# Designing a nanobody against Prevotella RuvC

The target is the crossover junction endodeoxyribonuclease RuvC from Prevotella.

Target sequence: MAIKQTVSKQSGETPEKVILSIDGATKTGYAIWRNGAIVKSGTKQLSRKNGKRLNEYRKWLLDTVVEWQVTNIIAEDIYREHNHLMDKTYKALSQIQGVTEMASEETHTESKFINPLTVKRYMINGTTCNRAKDKQRMINRVTALGYNLETPTADDEADAIGIMLYYLDSHDLPITHPKK

Starting nanobody, numbered sequentially along its chain: QVQLVESGGGLVQAGGSLRLSCAASGRLSGIKHLGWFRQAPGKEREIVGAIQRVVGVPYYADSVRGRVTISRDYAQNTVYLQMNSLKPEDTAVYYCAAIRTFLTEDTLNHVEYAYWGQGTQVTVSS

Predicted structure:
């Protein structure tokens, strides 16, 4: 049964929106937004064994939704595009996306998948021809805004924060960055 | 309701520098960029540059690239335009504006500006 949002007389009657952004992969980046701020971010390392990876991802996702009372899941979309992902990689990422969709239905959360090129353009004016440079530029942009990544090379966490910031801005939701 | 207040205009000698400020207040949700435009006497208003409200990526018009810097102070919701190596051709009224659509998307040719400041005069003498 889906959780319904109702028109609020005052903001206190509307259910609190809690957004989880995900850069889903074997090393999954995530961020959680609540009350105008990103309150948690990090990475989740999954097994390289396919079936175990999907089980671990599903359990982590469902536990996270319950723990944080997540209402919206925003994930990086998968394209078999000009970047020419290896067939094995495309299949693995598609399976993770499928688990995300199932979890969204099971928990009655809203889900949306966002083009990663759109996020890179928004965050760094990035282009596909400079992919390695774009990863470092994303980390640099996110840390310049005040976010402390779990490691200096947590590009998956940085990407998840980027997905979140794009989604918030495109949907006119508030964001206060951490103070440096 | 968004209010934009420019300051920092004035008279400056050619080769000099000037820093303009734009204080933004009110409900900024829905504003994708804060930007600077200018209008010289007898000419059309033109973009100088803009900065994303949320993440701070700047954009500069080709005519001023390398001579200006746009930055912002997130704590005060203030946007700055630092102009260096000023020329008499830079003489114009400079306007702060709030832009409702993303400038970086391929289809932004129809960008609409929601709010404008009153403008501040910059005069560069030779």
């Amino acid at each position: 049964m889906a959780i319904k949002q109702t028109v609020s007389k005052q903001s206190g009657e509307t259910p609190e929106k809690v957004i989880l952004s995900i850069d889903g992969a074997t090393k999954t980046g995530y961020a959680i937004w609540r009350n105008g701020a990103i309150v948690k971010s990090g990475t989740k390392q999954l097994s390289r064994k396919n079936g175990k990876r999907l089980n671990e991802y599903r359990k982590w996702l469902l536990d996270t939704v319950v723990e944080w009372q997540v209402t919206n899941i925003i994930a990086e979309d998968i394209y078999r595009e000009h970047n020419h992902l290896m067939d094995k990689t495309y299949k693995a990422l598609s399976q993770i996306q499928g688990v995300t969709e199932m979890a969204s239905e099971e928990t009655h959360t809203e889900s949306k998948f966002i083009n990663p090129l759109t996020v890179k353009r928004y965050m760094i004016n990035g282009t596909t021809c400079n992919r390695a440079k774009d990863k470092q530029r994303m980390i640099n942009r996110v840390t310049a805004l005040g976010y402390n990544l779990e490691t200096p090379t947590a590009d998956d966490e940085a990407d998840a924060i980027g997905i979140m910031l794009y989604y918030l801005d495109s949907h006119d939701l508030p964001i206060t960055h951490p103070k440096k | 309701q968004v209010q934009l207040v420019e300051s920092g205009g004035g008279l400056v000698q050619a080769g000099g520098s000037l820093r303009l400020s734009c204080a933004a207040s009110g409900r900024l949700s829905g504003i994708k960029h804060l930007g600077w435009f200018r209008q010289a006497p007898g000419k059309e208003r033109e973009i100088v540059g803009a900065i994303q409200r949320v993440v701070g990526v700047p954009y500069y018009a080709d005519s001023v690239r390398g001579r200006v810097t746009i930055s912002r102070d997130y704590a005060q919701n203030t946007v700055y335009l630092q102009m260096n190596s000023l020329k008499p051709e830079d003489t114009a009224v400079y306007y702060c504006a709030a832009i409702r659509t993303f400038l970086t998307e391929d289809t932004l040719n129809h960008v609409e500006y929601a709010y404008w400041g009153q403008g501040t005069q910059v005069t560069v003498s030779s």

All structures and effects on binding described here come from computation, and none has been measured.

## CDR2 and its neighbors

What happens if the binder takes asparagine in place of Gly30, tryptophan in place of Gln52 and tyrosine in place of Val54? Gly30 grazes the target's Asp172, and Gln52 lies against the target's Tyr122, hydrogen-bonding to its backbone. Val54 rests on the target's Asp169 and Ile175 and makes a backbone hydrogen bond to its His177.

The variant is expected to be a much weaker binder, and it cannot be placed reliably on the target. Two large rings may crowd CDR2, though no single mutation can be blamed.

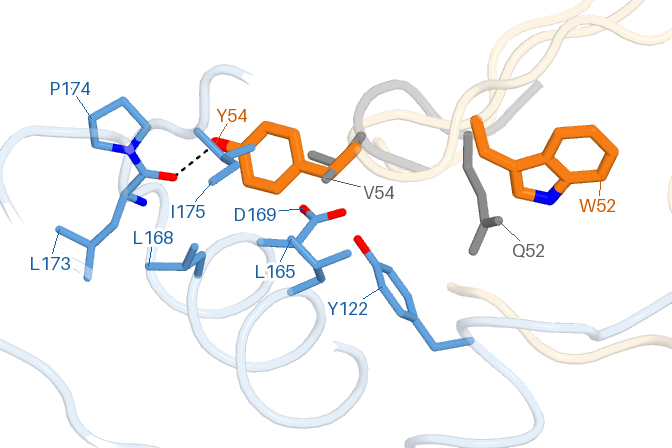
Tyrosine in place of Val54 and tryptophan in place of Gln52 near the target's Tyr122, Asp169 and Ile175, with old side chains gray, new ones orange and target residues blue. The close-ups each come from a single predicted structure, whose polar contacts are dashed; only those that persist from model to model count as bonds in the text.

What about tyrosine in place of the binder's Val55 alone? The valine sits among the target's Tyr122, Met123, Leu145 and Leu165, a largely hydrophobic group.

This is predicted to be severely damaging, and no dependable complex emerges. A site that suits a small branched side chain probably lacks room for a phenol ring. The starting design remains the running best.

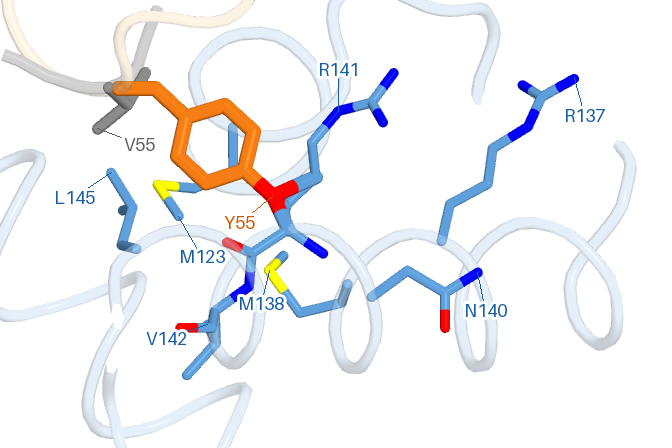
Tyrosine in place of Val55, with target residues including Met123, Arg141 and Leu145.

## Contacts around the target's Tyr122 and Asp169

How does the binder fare with serine in place of Gly30 and isoleucine in place of Leu103? The glycine only brushes the target's Asp172, and the leucine, in CDR3, makes no lasting contact.

The pair is predicted to be advantageous and joins the running best. Yet Ser30 touches Asp172 just as lightly, and Ile103 has no regular partner, so the contacts do not explain the gain. Either mutation might help shape its loop.

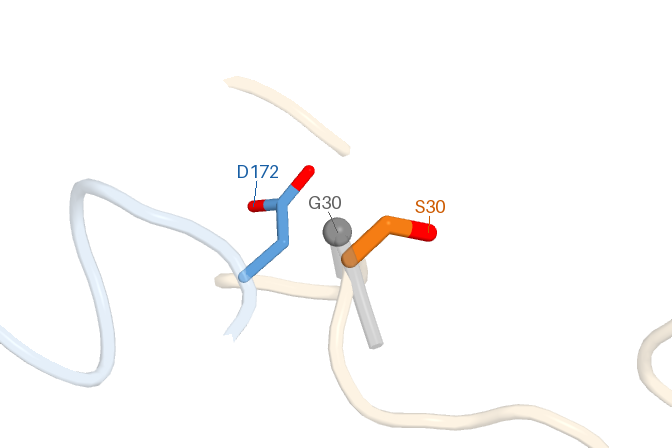
Serine in place of Gly30, beside the target's Asp172.

Can leucine serve in place of the binder's Phe102? The ring lies against the target's Tyr122, Asp169 and Ser170.

We get what is expected to be a weaker binder. Leu102 keeps only a faint contact with Tyr122, and a new backbone hydrogen bond from the binder's Gly56 to the target's Arg141 does not compensate. Leucine is hydrophobic too, but seemingly lacks the reach and flat face to cover this patch. Phenylalanine stays.

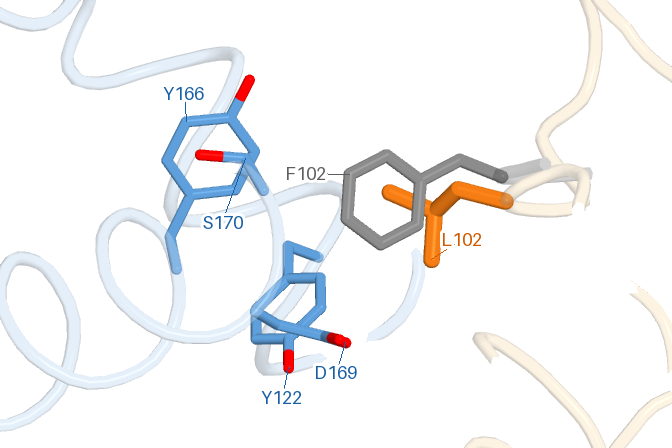
Leucine in place of Phe102, with the target's Tyr122, Tyr166, Asp169 and Ser170.

What if the binder has tryptophan in place of Lys32 and leucine in place of Val55? Lys32 forms salt bridges with the target's Asp169 and Asp172, and also lies along Asp169 and hydrogen-bonds to its backbone. Val55 occupies the hydrophobic site between the target's Tyr122, Met123, Leu145 and Leu165.

The combination is predicted to be highly damaging, leaving the binder's position uncertain. Tryptophan cannot form salt bridges, and leucine may overfill the valine's site. Either could be responsible, and neither is kept.

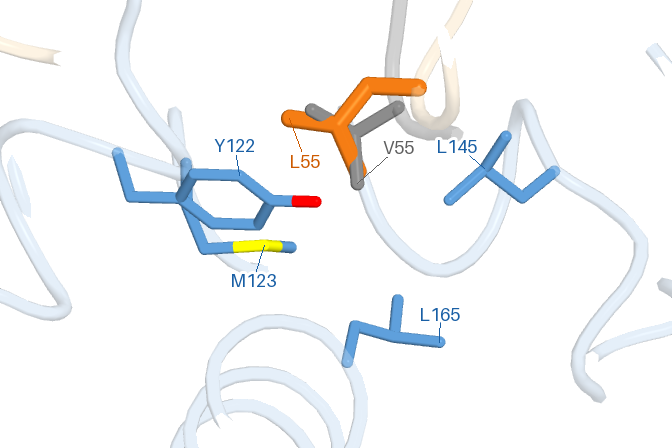
Leucine in place of Val55, among the target's Tyr122, Met123, Leu145 and Leu165.

What comes of glutamine in place of the binder's Lys32, methionine in place of Gln52 and histidine in place of Tyr59? The lysine pairs with the target's two aspartates, Gln52 bonds to the backbone of the target's Tyr122, and Tyr59 skims the target's Arg121 and Asn125.

This variant is expected to be a far weaker binder, with no trustworthy arrangement on the target. Glutamine lacks lysine's charge, and methionine lacks glutamine's hydrogen-bonding amide. Both losses are plausible causes, but this step cannot separate them from the histidine's effect. The running best is unchanged.

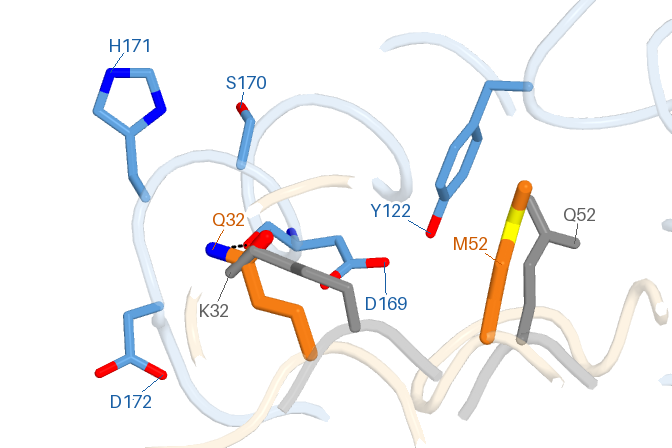
Glutamine in place of Lys32 and methionine in place of Gln52, with the target's Tyr122, Asp169 and Asp172.

## CDR1 and the target loop from Asp172 to Pro174

Does threonine in place of the binder's Ser30 make a difference? The serine has only a glancing contact with the target's Asp172.

The mutation is predicted to be tolerated, with no real gain, so serine stays. Thr30 sits more fully against Asp172, and the binder's Tyr59 settles onto the target's Asn125. These added contacts appear to be worth little.

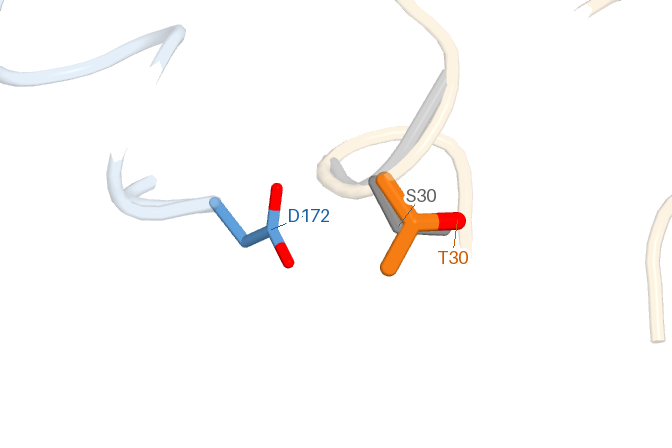
Threonine in place of Ser30, beside the target's Asp172.

And next door, what does isoleucine in place of the binder's Ser29 do? This serine rests against the target's Asp172.

The result is expected to be a stronger binder and becomes the running best. Ile29 keeps the Asp172 contact and reaches the target's Leu173 and Pro174, nonpolar residues that suit a hydrocarbon side chain. The binder's Tyr59 again meets the target's Asn125, but that brought no gain in the previous step, so the hydrophobic contact is the likelier reason.

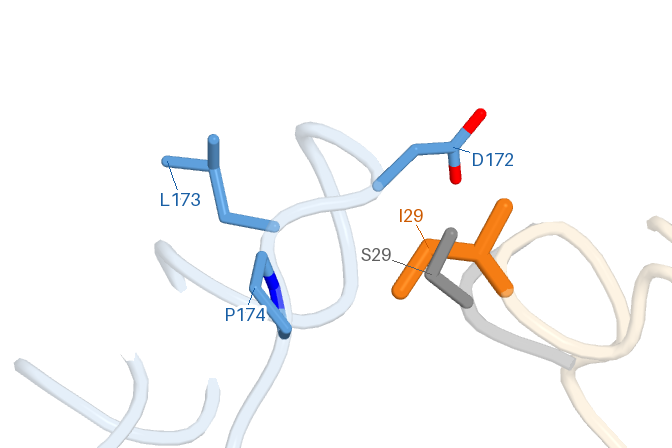
Isoleucine in place of Ser29, with the target's Asp172, Leu173 and Pro174.

What if we put leucine in place of the binder's Ile29 and lysine in place of Arg100? Ile29 spans the target's Asp172, Leu173 and Pro174, while Arg100 has no consistent target partner.

Together they are predicted to be tolerated, and the running best stands. Leu29 loses Leu173 but holds Asp172 and Pro174, and Lys100 finds no partner either. Position 29 may need nonpolar bulk more than an exact shape.

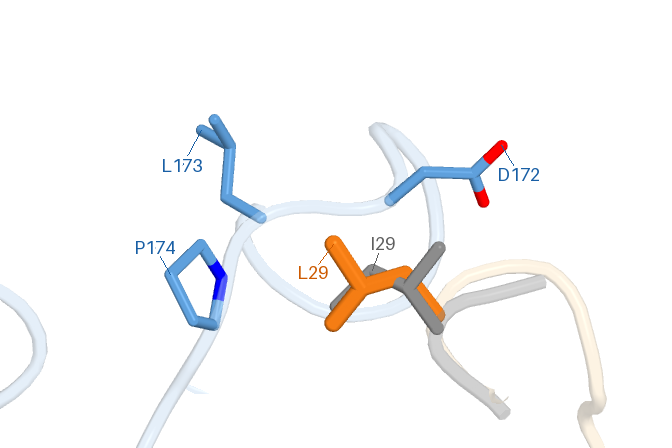
Leucine in place of Ile29, beside the target's Asp172, Leu173 and Pro174.

How about arginine in place of the binder's Ser30, lysine in place of Arg53 and tyrosine in place of Phe102? Ser30 grazes the target's Asp172, and Arg53 forms a salt bridge with its Asp169. In this design, Phe102 covers the target's Tyr122, Tyr166, Asp169 and Ser170.

The trio is predicted to be damaging and is dropped. Arg30 gains a salt bridge to Asp172, but Lys53, despite its charge, loses the one to Asp169. Tyr102 stays against Tyr122 and Asp169 and hydrogen-bonds to the latter, yet leaves Tyr166 and Ser170. The binder's Tyr59 also slips off the target's Asn125. The new polar bonds apparently fail to repay these losses, whose separate costs are unknown.

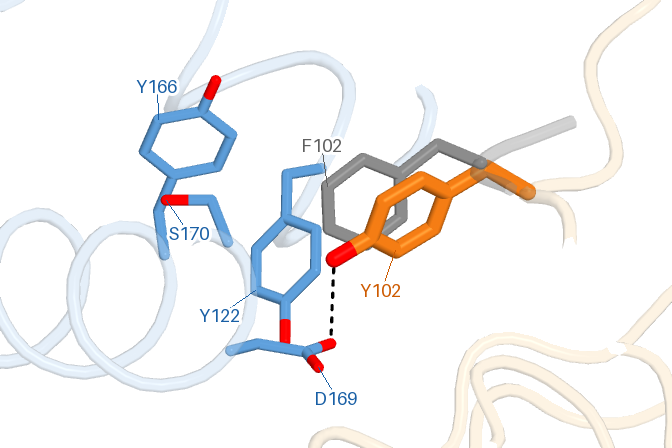
Tyrosine in place of Phe102, with the target's Tyr122, Tyr166, Asp169 and Ser170.

What follows from leucine in place of the binder's Ile29, serine in place of Arg100 and aspartate in place of Ala114? Of the three, only Ile29 regularly touches the target, from Asp172 to Pro174.

This set is predicted to be tolerated but does not displace the running best. Leu29 again meets Asp172 and Pro174, while Ser100 and Asp114 form no lasting contacts. That may be why the shift in CDR3's charge matters so little.

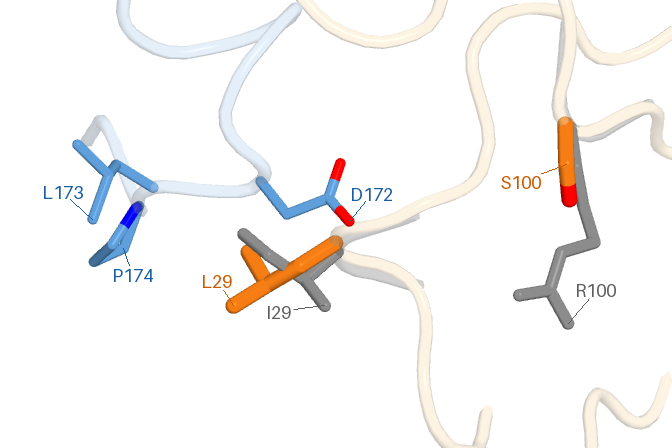
Leucine in place of Ile29 and serine in place of Arg100, with the target's Asp172, Leu173 and Pro174.

## The loops around the target's Met123, Asn125 and Arg141

What does one extra carbon do, with isoleucine in place of the binder's Val55? The valine touches the target's Tyr122, Met123, Leu145 and Leu165.

The variant is expected to be a weaker binder, so valine remains. Ile55 keeps the other partners but trades Leu145 for the target's Arg141. Together with the tyrosine result, this suggests a snug site where extra bulk has to shift elsewhere.

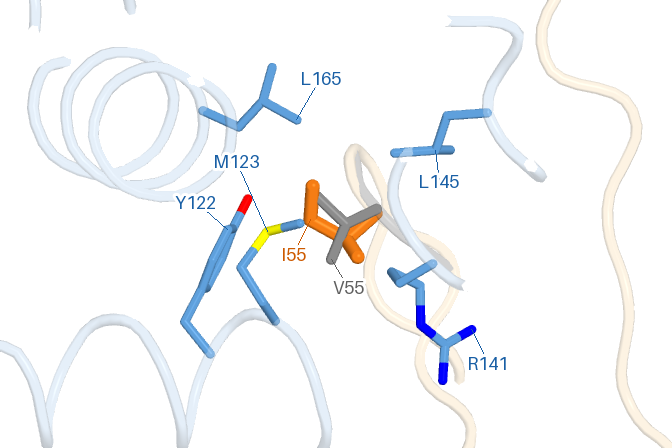
Isoleucine in place of Val55, with the target's Tyr122, Met123, Arg141, Leu145 and Leu165.

How does the binder do with leucine in place of Ile29, valine in place of Thr101 and tyrosine in place of Asn109? Ile29 lies along the target's Asp172, Leu173 and Pro174, and neither CDR3 residue has a steady partner.

These mutations are predicted to be advantageous, and all three enter the running best. Leu29 touches Asp172 and Pro174 as in earlier variants, while Val101 and Tyr109 make no persistent contact. Elsewhere, the binder's Glu105 gains a hydrogen bond to the target's Asn125. Since Leu29 has twice appeared without a gain, the CDR3 mutations may be helping to position their loop, though neither is tested alone.

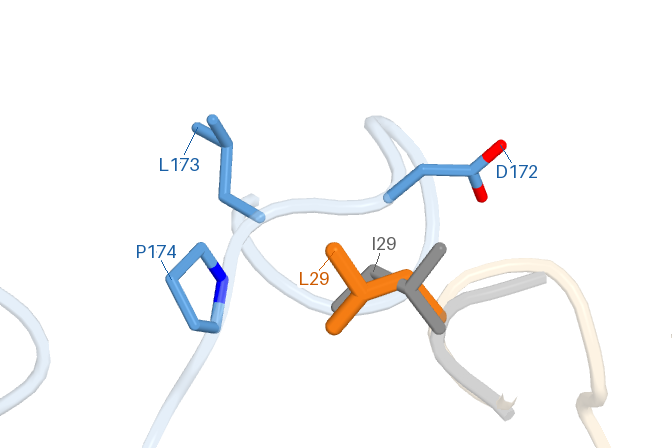
Leucine in place of Ile29, near the target's Asp172, Leu173 and Pro174.

What about proline in place of the binder's Val55 and leucine in place of Glu105? Val55 fills its hydrophobic site on the target, and Glu105 makes that hydrogen bond to the target's Asn125.

The pair is predicted to be very damaging and is set aside. Pro55 retains the target's Tyr122 and Met123 but loses Leu145 and Leu165, although the binder's Val54 picks up Leu165. Leu105 merely brushes Asn125, and its side chain cannot hydrogen-bond. A poorly filled site and a lost bond could both contribute.

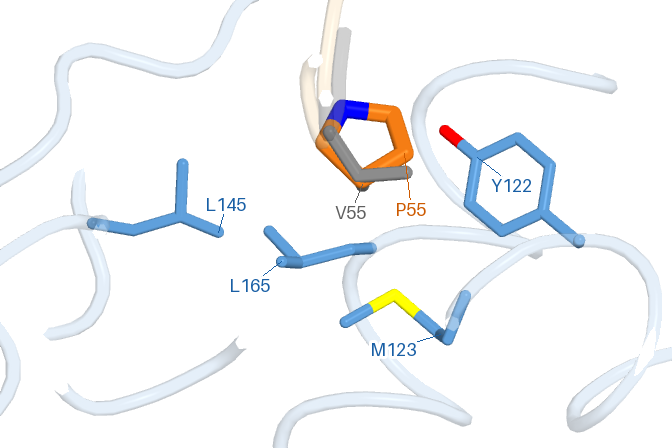
Proline in place of Val55, among the target's Tyr122, Met123, Leu145 and Leu165.

What if the binder carries serine in place of Val54 and isoleucine in place of Val57? Val54 rests on the target's Asp169 and Ile175, with a backbone hydrogen bond to its His177, and Val57 touches the target's Asn125.

This is expected to be a much weaker binder, so both valines stay. Ser54 keeps Asp169 and the backbone bond but loses the hydrophobic contact with Ile175. Ile57 spreads over the target's Met123, Ile124, Asn125 and Arg141. Meanwhile, the binder's Gly56 and Glu105 lose their hydrogen bonds to Arg141 and Asn125, respectively. Wider contact at one position may come at the cost of displacing its neighbors.

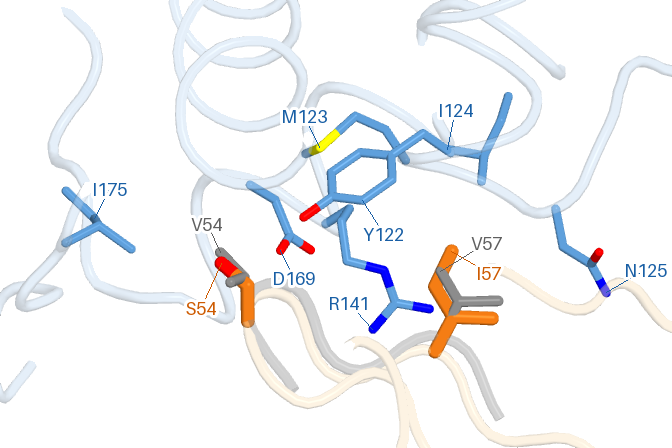
Serine in place of Val54 and isoleucine in place of Val57, with target residues including Met123, Asn125, Arg141 and Ile175.

What happens with serine in place of the binder's Gly56 and glutamate in place of Tyr59? The glycine's backbone hydrogen-bonds to the target's Arg141, and the tyrosine leans on the target's Asn125.

The change is predicted to be severely damaging and yields no reliable complex, so it is not kept. The loop may need a backbone shape that glycine adopts most easily, or glutamate may be a poor substitute for the ring.

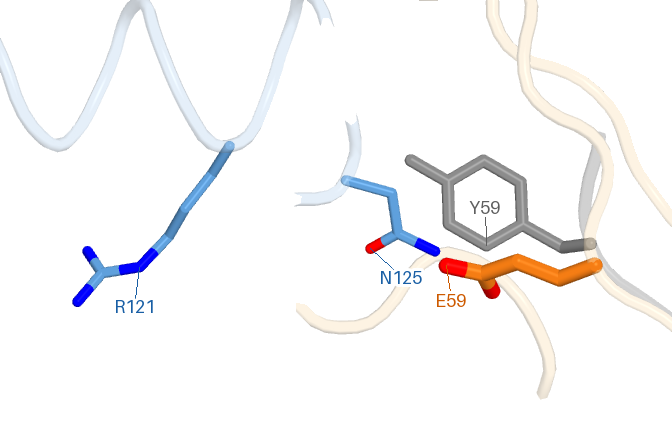
Glutamate in place of Tyr59 near the target's Arg121 and Asn125, with the variant laid onto the earlier design's pose.

## What this target wants from a binder

The best design overall carries Leu29, Ser30, Val101, Ile103 and Tyr109. Its interface is modelled with confidence, and it is expected to be a much stronger binder than the starting nanobody.

Final sequence: QVQLVESGGGLVQAGGSLRLSCAASGRLLSIKHLGWFRQAPGKEREIVGAIQRVVGVPYYADSVRGRVTISRDYAQNTVYLQMNSLKPEDTAVYYCAAIRVFITEDTLYHVEYAYWGQGTQVTVSS

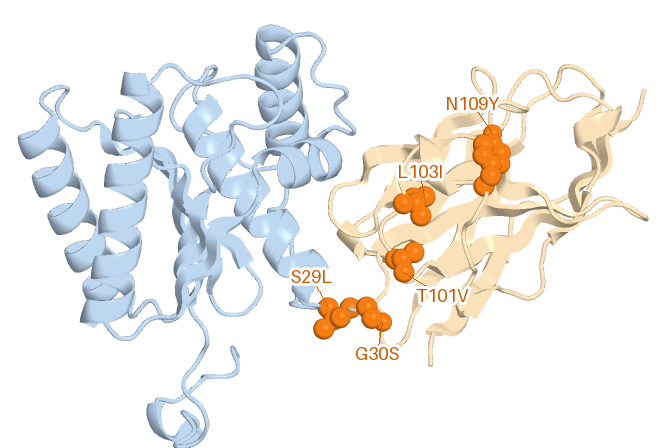
The whole final complex, with the target pale blue, the binder pale orange and side chains that differ from the start as orange spheres.

The predictions favor keeping the binder's core contacts: Val55 in the hydrophobic site formed by the target's Tyr122, Met123, Leu145 and Leu165, and the ring of Phe102 across the target's Tyr122, Asp169 and Ser170. They also favor positive charge facing the target's aspartates, with Lys32 reaching Asp169 and Asp172 and Arg53 reaching Asp169, although neither binder residue is mutated alone.

Around that core, the favored binder has Gln52 bonding to the backbone of the target's Tyr122, Val54 against its Ile175 and Gly56 bonding to its Arg141. The binder's Val57, Tyr59 and Glu105 gather at the target's Asn125, while framework Tyr74, never varied, rests on the target's Leu145 and His177. The clearest predicted gain comes from a branched hydrophobic side chain at binder position 29, beside the target's Pro174. Mutations at CDR3 positions without direct contacts may also help.

The predictions argue against adding bulk at binder position 55, giving up the ring at 102, removing the charge at 32, or trading established contacts for new ones elsewhere.